# Side-chain swaps in a minibinder for a PilZ domain protein

The target is a PilZ domain protein from Pseudovibrio.

Target sequence: MIPRPKLLEIENRDFKRHACHWPVVLLTDNFNRSCVIEDISNGGCRLLINTGKLVSGDTVKIQVPTRKLSFSGKVVWLHCEEAGIKFTSKPAKL

Starting minibinder: MSRSEIHRRLRRLLVKLFREDGEVDESYFGGFSLRLMFRIARRAIRRKGLRRYARELEEIERNY

Predicted complex (target, then binder):
Amino acid sequence: MIPRPKLLEIENRDFKRHACHWPVVLLTDNFNRSCVIEDISNGGCRLLINTGKLVSGDTVKIQVPTRKLSFSGKVVWLHCEEAGIKFTSKPAKL
Amino acid sequence: MSRSEIHRRLRRLLVKLFREDGEVDESYFGGFSLRLMFRIARRAIRRKGLRRYARELEEIERNY
């Protein structure tokens, strides 16, 4: 029996997050804010961002100029200059 | 070294760290706190394997 970690294969297919450091802009109805995507998956991303004036539940758009993409989402948590975003739509082209 | 000078050095370092990820300039980072800038820089160096810039960050941090 070959001792391979089967859990690794399953994780790569169903729960993959891409580590990245993408410079992006978070947009709300009231302001725009530069930030960095720390990691991203099909369902959301984690931002390094000044969290002032953001609250959980806020509707946001994230523009990723280097990929010519925009994501719509909601803030689901905020902690220590990090924010978790759940995507609410497929990515759109900028 | 003054806080505004530290901020400027960090902005210049961040532009170098993100050169391959987009066309950002110093103004992009102008609204970031120093704490956030240090955090972003450390994580970028670690995750991208940019060890050359670690010494530059340490020099800036020693003057903070």
């Amino acid at each position: 029996m070959i001792p391979r970690p089967k859990l690794l294969e399953i994780e790569n297919r169903d729960f993959k997050r891409h580590a990245c450091h993408w410079p992006v802009v978070l947009l709300t109805d009231n302001f725009n804010r530069s930030c960095v995507i720390e990691d991203i998956s099909n369902g959301g991303c984690r931002l390094l961002i000044n969290t002032g004036k953001l609250v959980s539940g806020d509707t946001v758009k994230i523009q990723v100029p280097t990929r010519k993409l925009s994501f719509s989402g909601k803030v689901v948590w905020l902690h220590c200059e990090e924010a978790g975003i759940k995507f609410t739509s497929k990515p759109a082209k900028l | 070294m003054s806080r505004s000078e530290i901020h400027r050095r960090l902005r210049r370092l961040l532009v170098k760290l993100f050169r391959e990820d987009g066309e950002v300039d110093e103004s992009y980072f102008g609204g970031f706190s120093l704490r956030l800038m240090f955090r972003i820089a450390r994580r970028a160096i670690r995750r991208k394997g940019l060890r050359r810039y670690a010494r530059e960050l340490e020099e800036i941090e020693r003057n903070y």

All structures and binding effects here come from computation, not from measurement.

## Step 1: F18Y and I40R

Problem: Quick check on F18Y with I40R in the binder: predicted gain, loss, or wash?

Solution: A large loss against the parent, meaning the best design so far, which here is the starting one. In the parent, F18 in helix 1 lies against target H21 and V36, while I40 in helix 3 rests on target V36 and L48. The variant has no reliable pose. Adding a hydroxyl and a positive charge probably suits this greasy strand surface poorly, though the blame cannot be divided between them. Neither swap is kept.

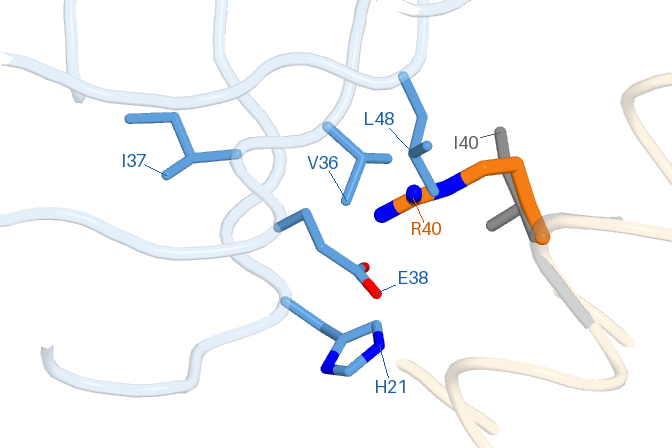
I40R laid onto the parent's pose near target H21, V36, E38 and L48, with the old side chain gray, the new one orange and target residues blue. In every panel, a dashed line is a polar contact in that particular model; only those that persist from model to model count as bonds in the text.

## Step 2: Y28Q

Problem: Classify the effect of Y28Q on predicted binding as increased, decreased, or unchanged.

Solution: Decreased. Binder Y28, in helix 2, sits against target P23 and S34. It hydrogen bonds to the backbone of target V24 and C35, and its own backbone bonds to S34. With glutamine, the binder cannot be placed with confidence. A flexible amide can form hydrogen bonds, but it likely cannot replace a broad ring lying against proline. Y28 stays.

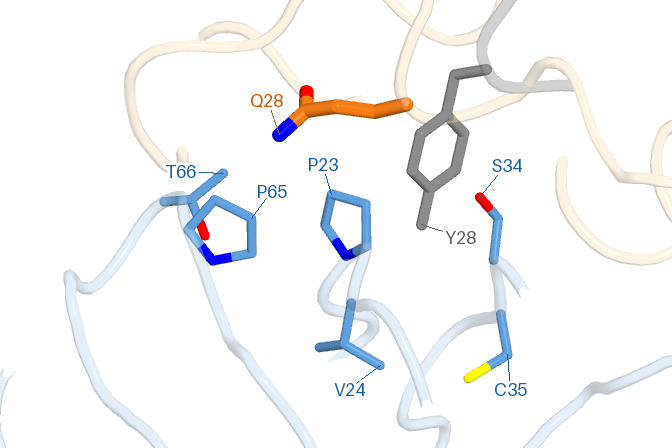
Y28Q beside target P23, V24, S34 and C35.

## Step 3: Y28R and R47Y

Problem: Do Y28R and R47Y together do anything to modelled binding?

Solution: Yes, they weaken it, and the pose becomes uncertain. One swap removes the binder's ring from target P23. The other removes R47 in helix 3, which touches target H21 and holds target E38 through a salt bridge and a hydrogen bond to its backbone. Tyrosine has no positive charge to offer that glutamate. Either change could account for the decline, and both are dropped.

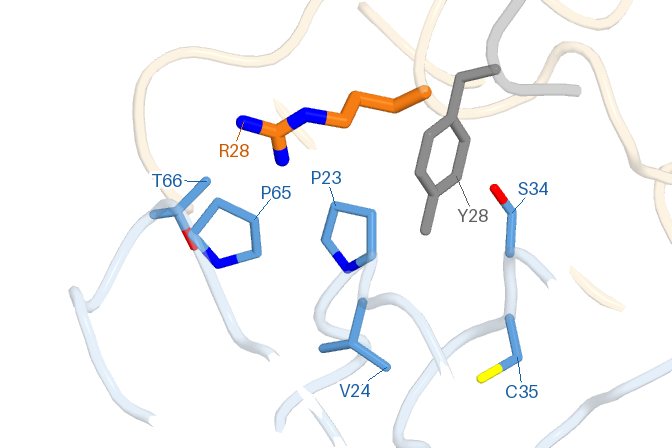
Y28R near target P23, V24, S34 and C35.

## Step 4: A44R

Problem: Is A44R predicted to strengthen or weaken the complex with the target?

Solution: It strengthens it. Binder A44, in helix 3, only grazes target H21. Arginine reaches far enough to lie against that histidine and hydrogen bond to its backbone, while binder K48 gives up its own contact with H21. The gain plausibly comes from a side chain that supplies both contact surface and a hydrogen bond donor. This variant becomes the parent.

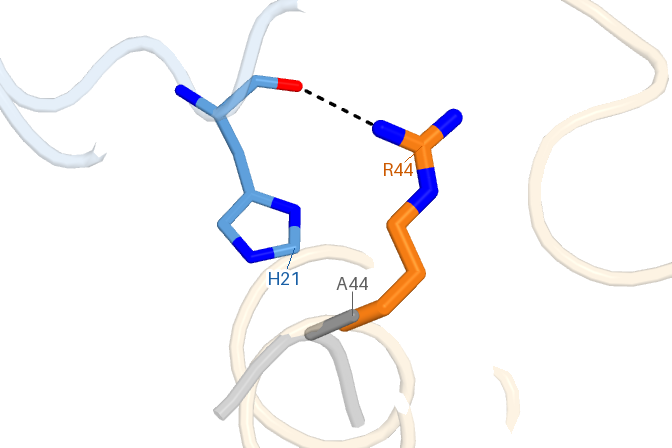
A44R next to target H21.

## Step 5: I40M and R47Y

Problem: Are I40M and R47Y together a predicted gain, loss, or wash?

Solution: A loss. Binder M40 still meets target V36 but lacks isoleucine's contact with target L48. Binder Y47 remains against target A19 and H21, but loses arginine's contact and salt bridge with target E38. Binder R44 also stops resting on H21. Both the nonpolar fit and the charge pairing appear to suffer, so neither swap can be singled out. The parent stands.

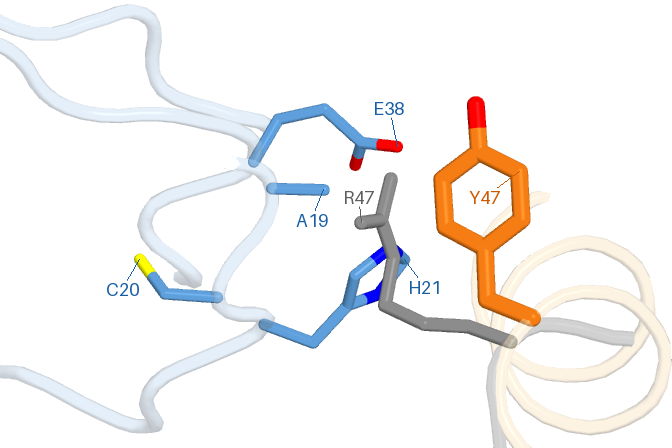
R47Y among target A19, C20, H21 and E38.

## Step 6: F18M and Y28R

Problem: With F18M and Y28R, is predicted binding increased, decreased, or unchanged?

Solution: Greatly decreased. In this parent, binder F18 covers target H21, P23 and V36, and binder Y28 also leans on P23. Replacing both rings with flexible chains leaves no dependable pose. The target's proline may need flat, rigid partners, although this pair cannot show which ring matters more. Both swaps are discarded.

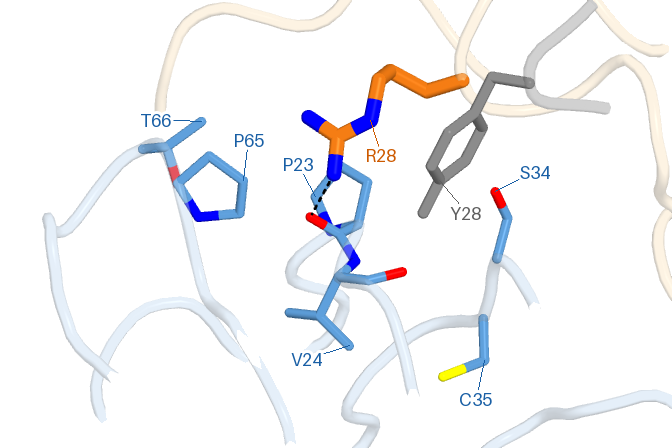
Y28R with target P23, V24, S34 and C35.

## Step 7: L36V

Problem: Does L36V make any difference to computed binding?

Solution: Yes, it weakens it sharply. Binder L36, in helix 3, nestles against target L48 and I49 on a strand and E81 in a loop. Valine keeps only the contact with E81. It is nonpolar too, but one carbon shorter, and apparently cannot reach the hydrophobic residues. L36 stays.

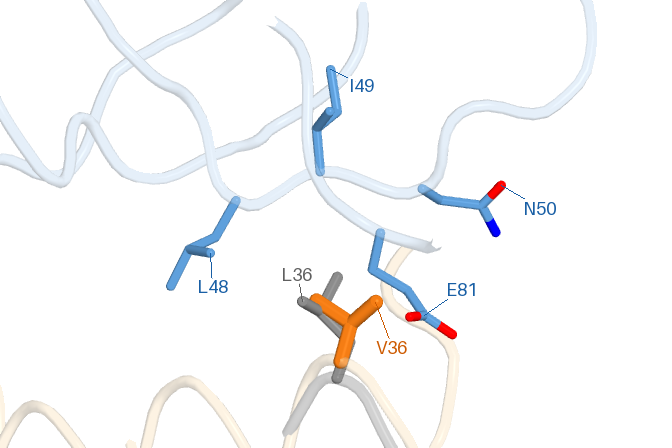
L36V near target L48, I49, N50 and E81.

## Step 8: L36H

Problem: Should we expect L36H to strengthen or weaken the complex?

Solution: It is expected to weaken it greatly, and no trustworthy pose emerges. Histidine has more reach than valine, but its flat, polar ring is probably a poor substitute for leucine against target L48 and I49. Together, these steps suggest that binder position 36 needs both length and aliphatic character. The parent is unchanged.

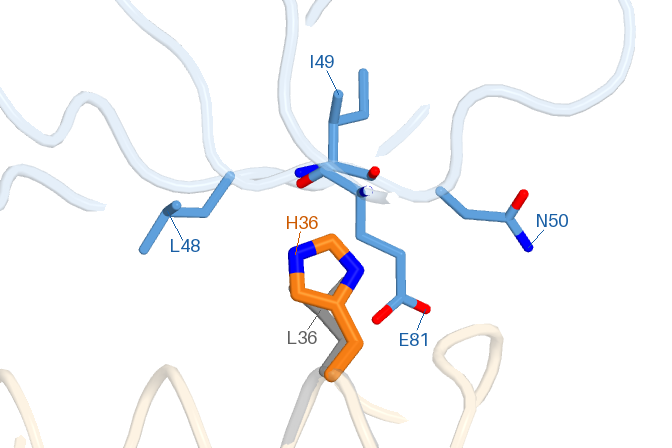
L36H laid onto the parent's pose beside target L48, I49, N50 and E81.

## Step 9: I40F

Problem: Quick check on I40F: gain, loss, or wash in predicted binding?

Solution: A large loss. Binder I40 fits against target V36 and L48, whereas the phenylalanine variant has no well-defined placement. The side chain is still hydrophobic, so size or shape is the likely trouble: a rigid ring may hold helix 3 away from the target's strands. The swap is dropped.

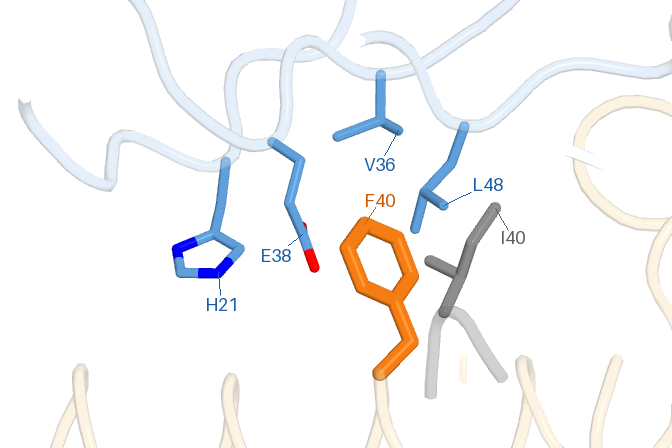
I40F among target H21, V36, E38 and L48.

## Step 10: Y28F

Problem: Classify modelled binding after Y28F as increased, decreased, or unchanged.

Solution: Increased. Binder F28 keeps the contacts with target P23 and S34, along with the hydrogen bond from its own backbone to S34. Without the hydroxyl, it no longer bonds to the backbone of target V24 and C35, so the contacts alone do not explain the gain. Perhaps those bonds never repay the cost of taking the hydroxyl out of water. F28 joins R44 in the new parent.

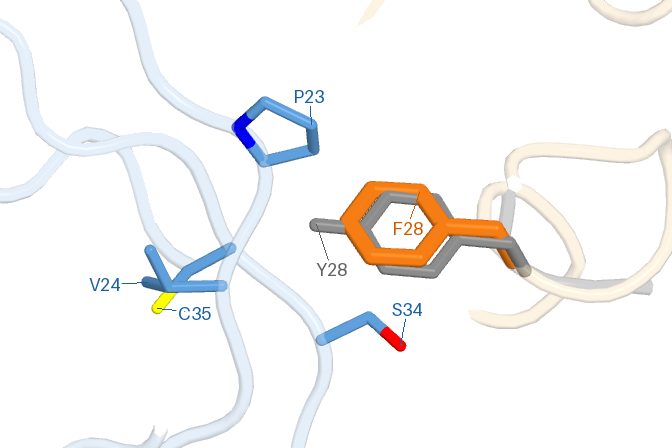
Y28F beside target P23, V24, S34 and C35.

## Step 11: F28L

Problem: Does F28L do anything to predicted binding?

Solution: Yes, it weakens it severely. Leucine retains the contact with target P23 and the backbone hydrogen bond to target S34, but no longer lies against S34. Binder D21 and V24 come away from P23 as binder F29 moves onto it, and binder R39 ends up near the like-charged target R46. The aromatic ring seems to seat this region in a way that a smaller nonpolar group cannot. F28 stays.

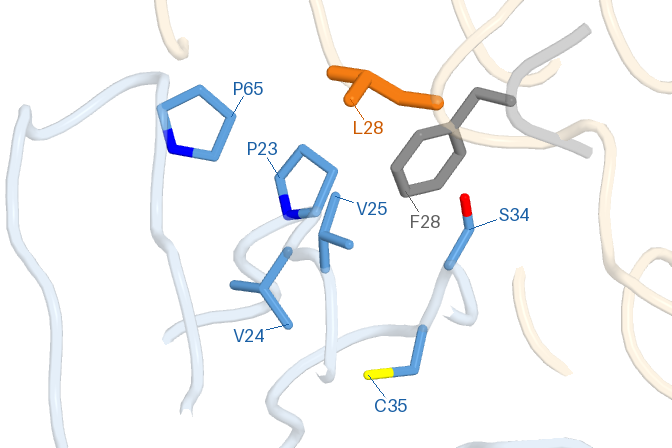
F28L near target P23, V24, S34 and C35.

## Step 12: V24T

Problem: Does V24T strengthen or weaken the modelled complex?

Solution: It does neither to any clear degree. Binder V24, in a loop, touches target P23. Threonine is similar in shape but more polar, and makes no lasting contact with the target. The valine's contact therefore looks like a minor contributor. The parent keeps V24.

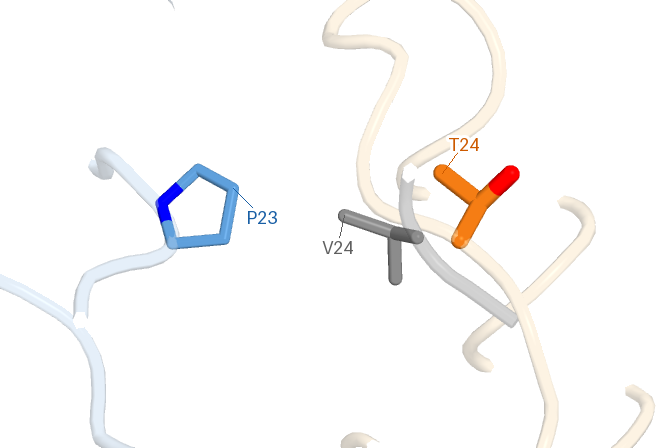
The binder's V24T swap next to target P23.

## Step 13: F18R

Problem: Is F18R a gain, a loss, or a wash for computed binding?

Solution: A large loss. Binder F18 now rests on target P23 and V36, and with arginine there is no convincing pose. These nonpolar residues offer a charged group no partner, which likely explains the result. Unlike the earlier paired swaps, this one shows that changing position 18 alone can undo the predicted interface. F18 stays.

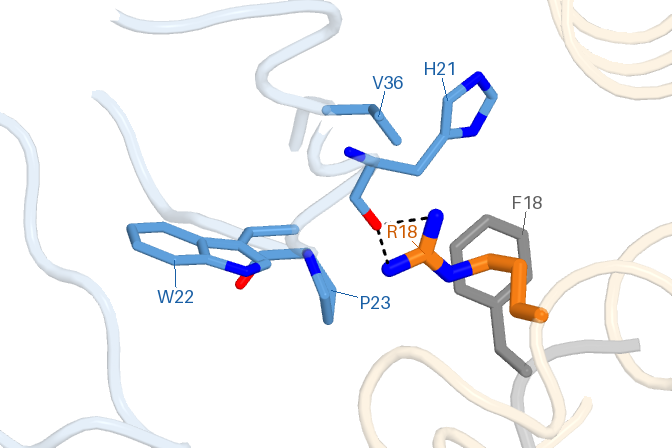
F18R among target H21, W22, P23 and V36.

## Step 14: F28Q and F32M

Problem: Do F28Q and F32M leave predicted binding increased, decreased, or unchanged?

Solution: Greatly decreased. Binder Q28 keeps the backbone hydrogen bond to target S34 but loses the ring's packing on target P23 and S34. In the following loop, binder M32 touches target S34 and C35 just as F32 does. Binder S33 loses its hydrogen bond to target E81. A new salt bridge from binder R39 to E81 and a backbone hydrogen bond between binder D21 and target R67 do not compensate. Losing the ring at 28 fits the earlier results, but a share for F32M cannot be excluded. Neither is kept.

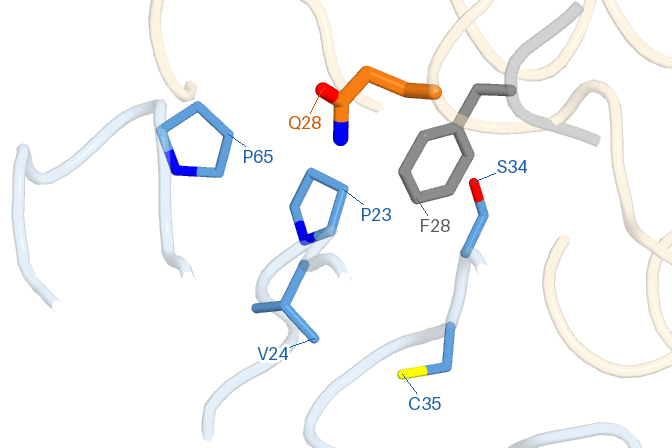
F28Q beside target P23, V24, S34 and C35.

## Step 15: L34I and I40V

Problem: Do L34I and I40V together affect modelled binding at all?

Solution: Yes, they strengthen it. Binder position 34, in helix 3, has no persistent target contact as either leucine or isoleucine. Binder V40 meets target V36 and L48, as I40 does. These contacts leave the gain unexplained. The smaller valine may let the helix settle more comfortably, or I34 may act within the binder, but neither swap is tested alone. Both pass into the new parent.

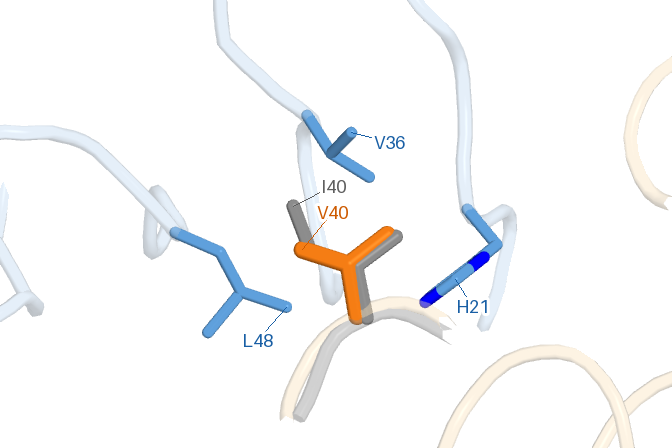
I40V near target H21, V36 and L48.

## Step 16: R43F

Problem: Is R43F expected to strengthen or weaken the complex?

Solution: It weakens it. Binder R43, in helix 3, runs along target H21, E38 and L48 and forms salt bridges with target E38 and E82, despite the positive target R46 nearby. Phenylalanine touches only H21. Binder R47 also loses its H21 contact and its salt bridge with E38, while binder R39 gains contact with L48. Pairing with the glutamates seems worth more than escaping the repulsion from R46. R43 stays.

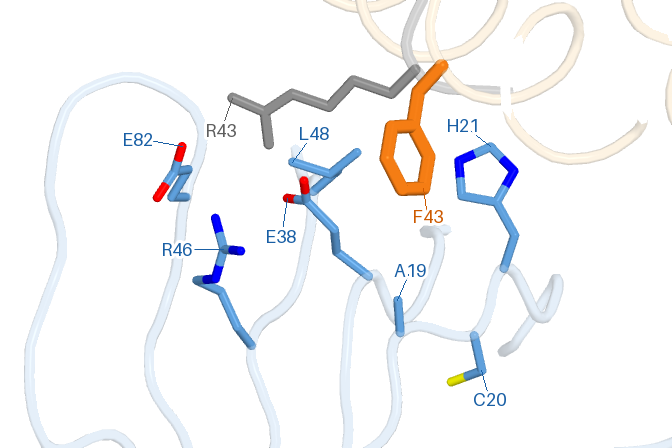
R43F among target H21, E38, R46, L48 and E82.

## The resulting design

The best design overall comes from step 15 and carries Y28F, L34I, I40V and A44R. Its predicted binding is far better than that of the starting design, and its interface is modelled with confidence.

Final minibinder: MSRSEIHRRLRRLLVKLFREDGEVDESFFGGFSIRLMFRVARRRIRRKGLRRYARELEEIERNY

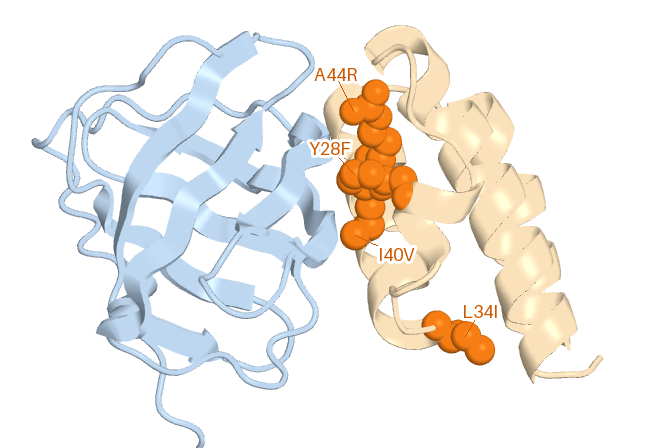
The whole final complex, with the target pale blue, the binder pale orange and the side chains that differ from the start shown as orange spheres.

## What this target wants from a binder

The predictions favor aromatic rings over the patch formed by target P23, S34 and V36. Phenylalanine does best among the residues tried at binder positions 18 and 28. Binder F32 also covers target S34, C35 and V36, though it is never changed alone. Binder position 24 tolerates threonine.

Along helix 3, they favor closely fitted aliphatic side chains: leucine at 36 to reach target L48 and I49, and a compact, branched residue at 40 against target V36 and L48. The best design has valine there, together with I34.

Farther along that helix, they favor arginine. Binder R43 pairs with target E38 and E82, and binder R44 lies on target H21 and bonds to its backbone. Binder R47 also pairs with E38, though the evidence for keeping it comes only from paired swaps.

The changes to avoid, by these predictions, are a charge at binder position 18, loss of the ring at 28, a shorter or polar side chain at 36, a bulky ring at 40, and trading away the salt bridges at 43.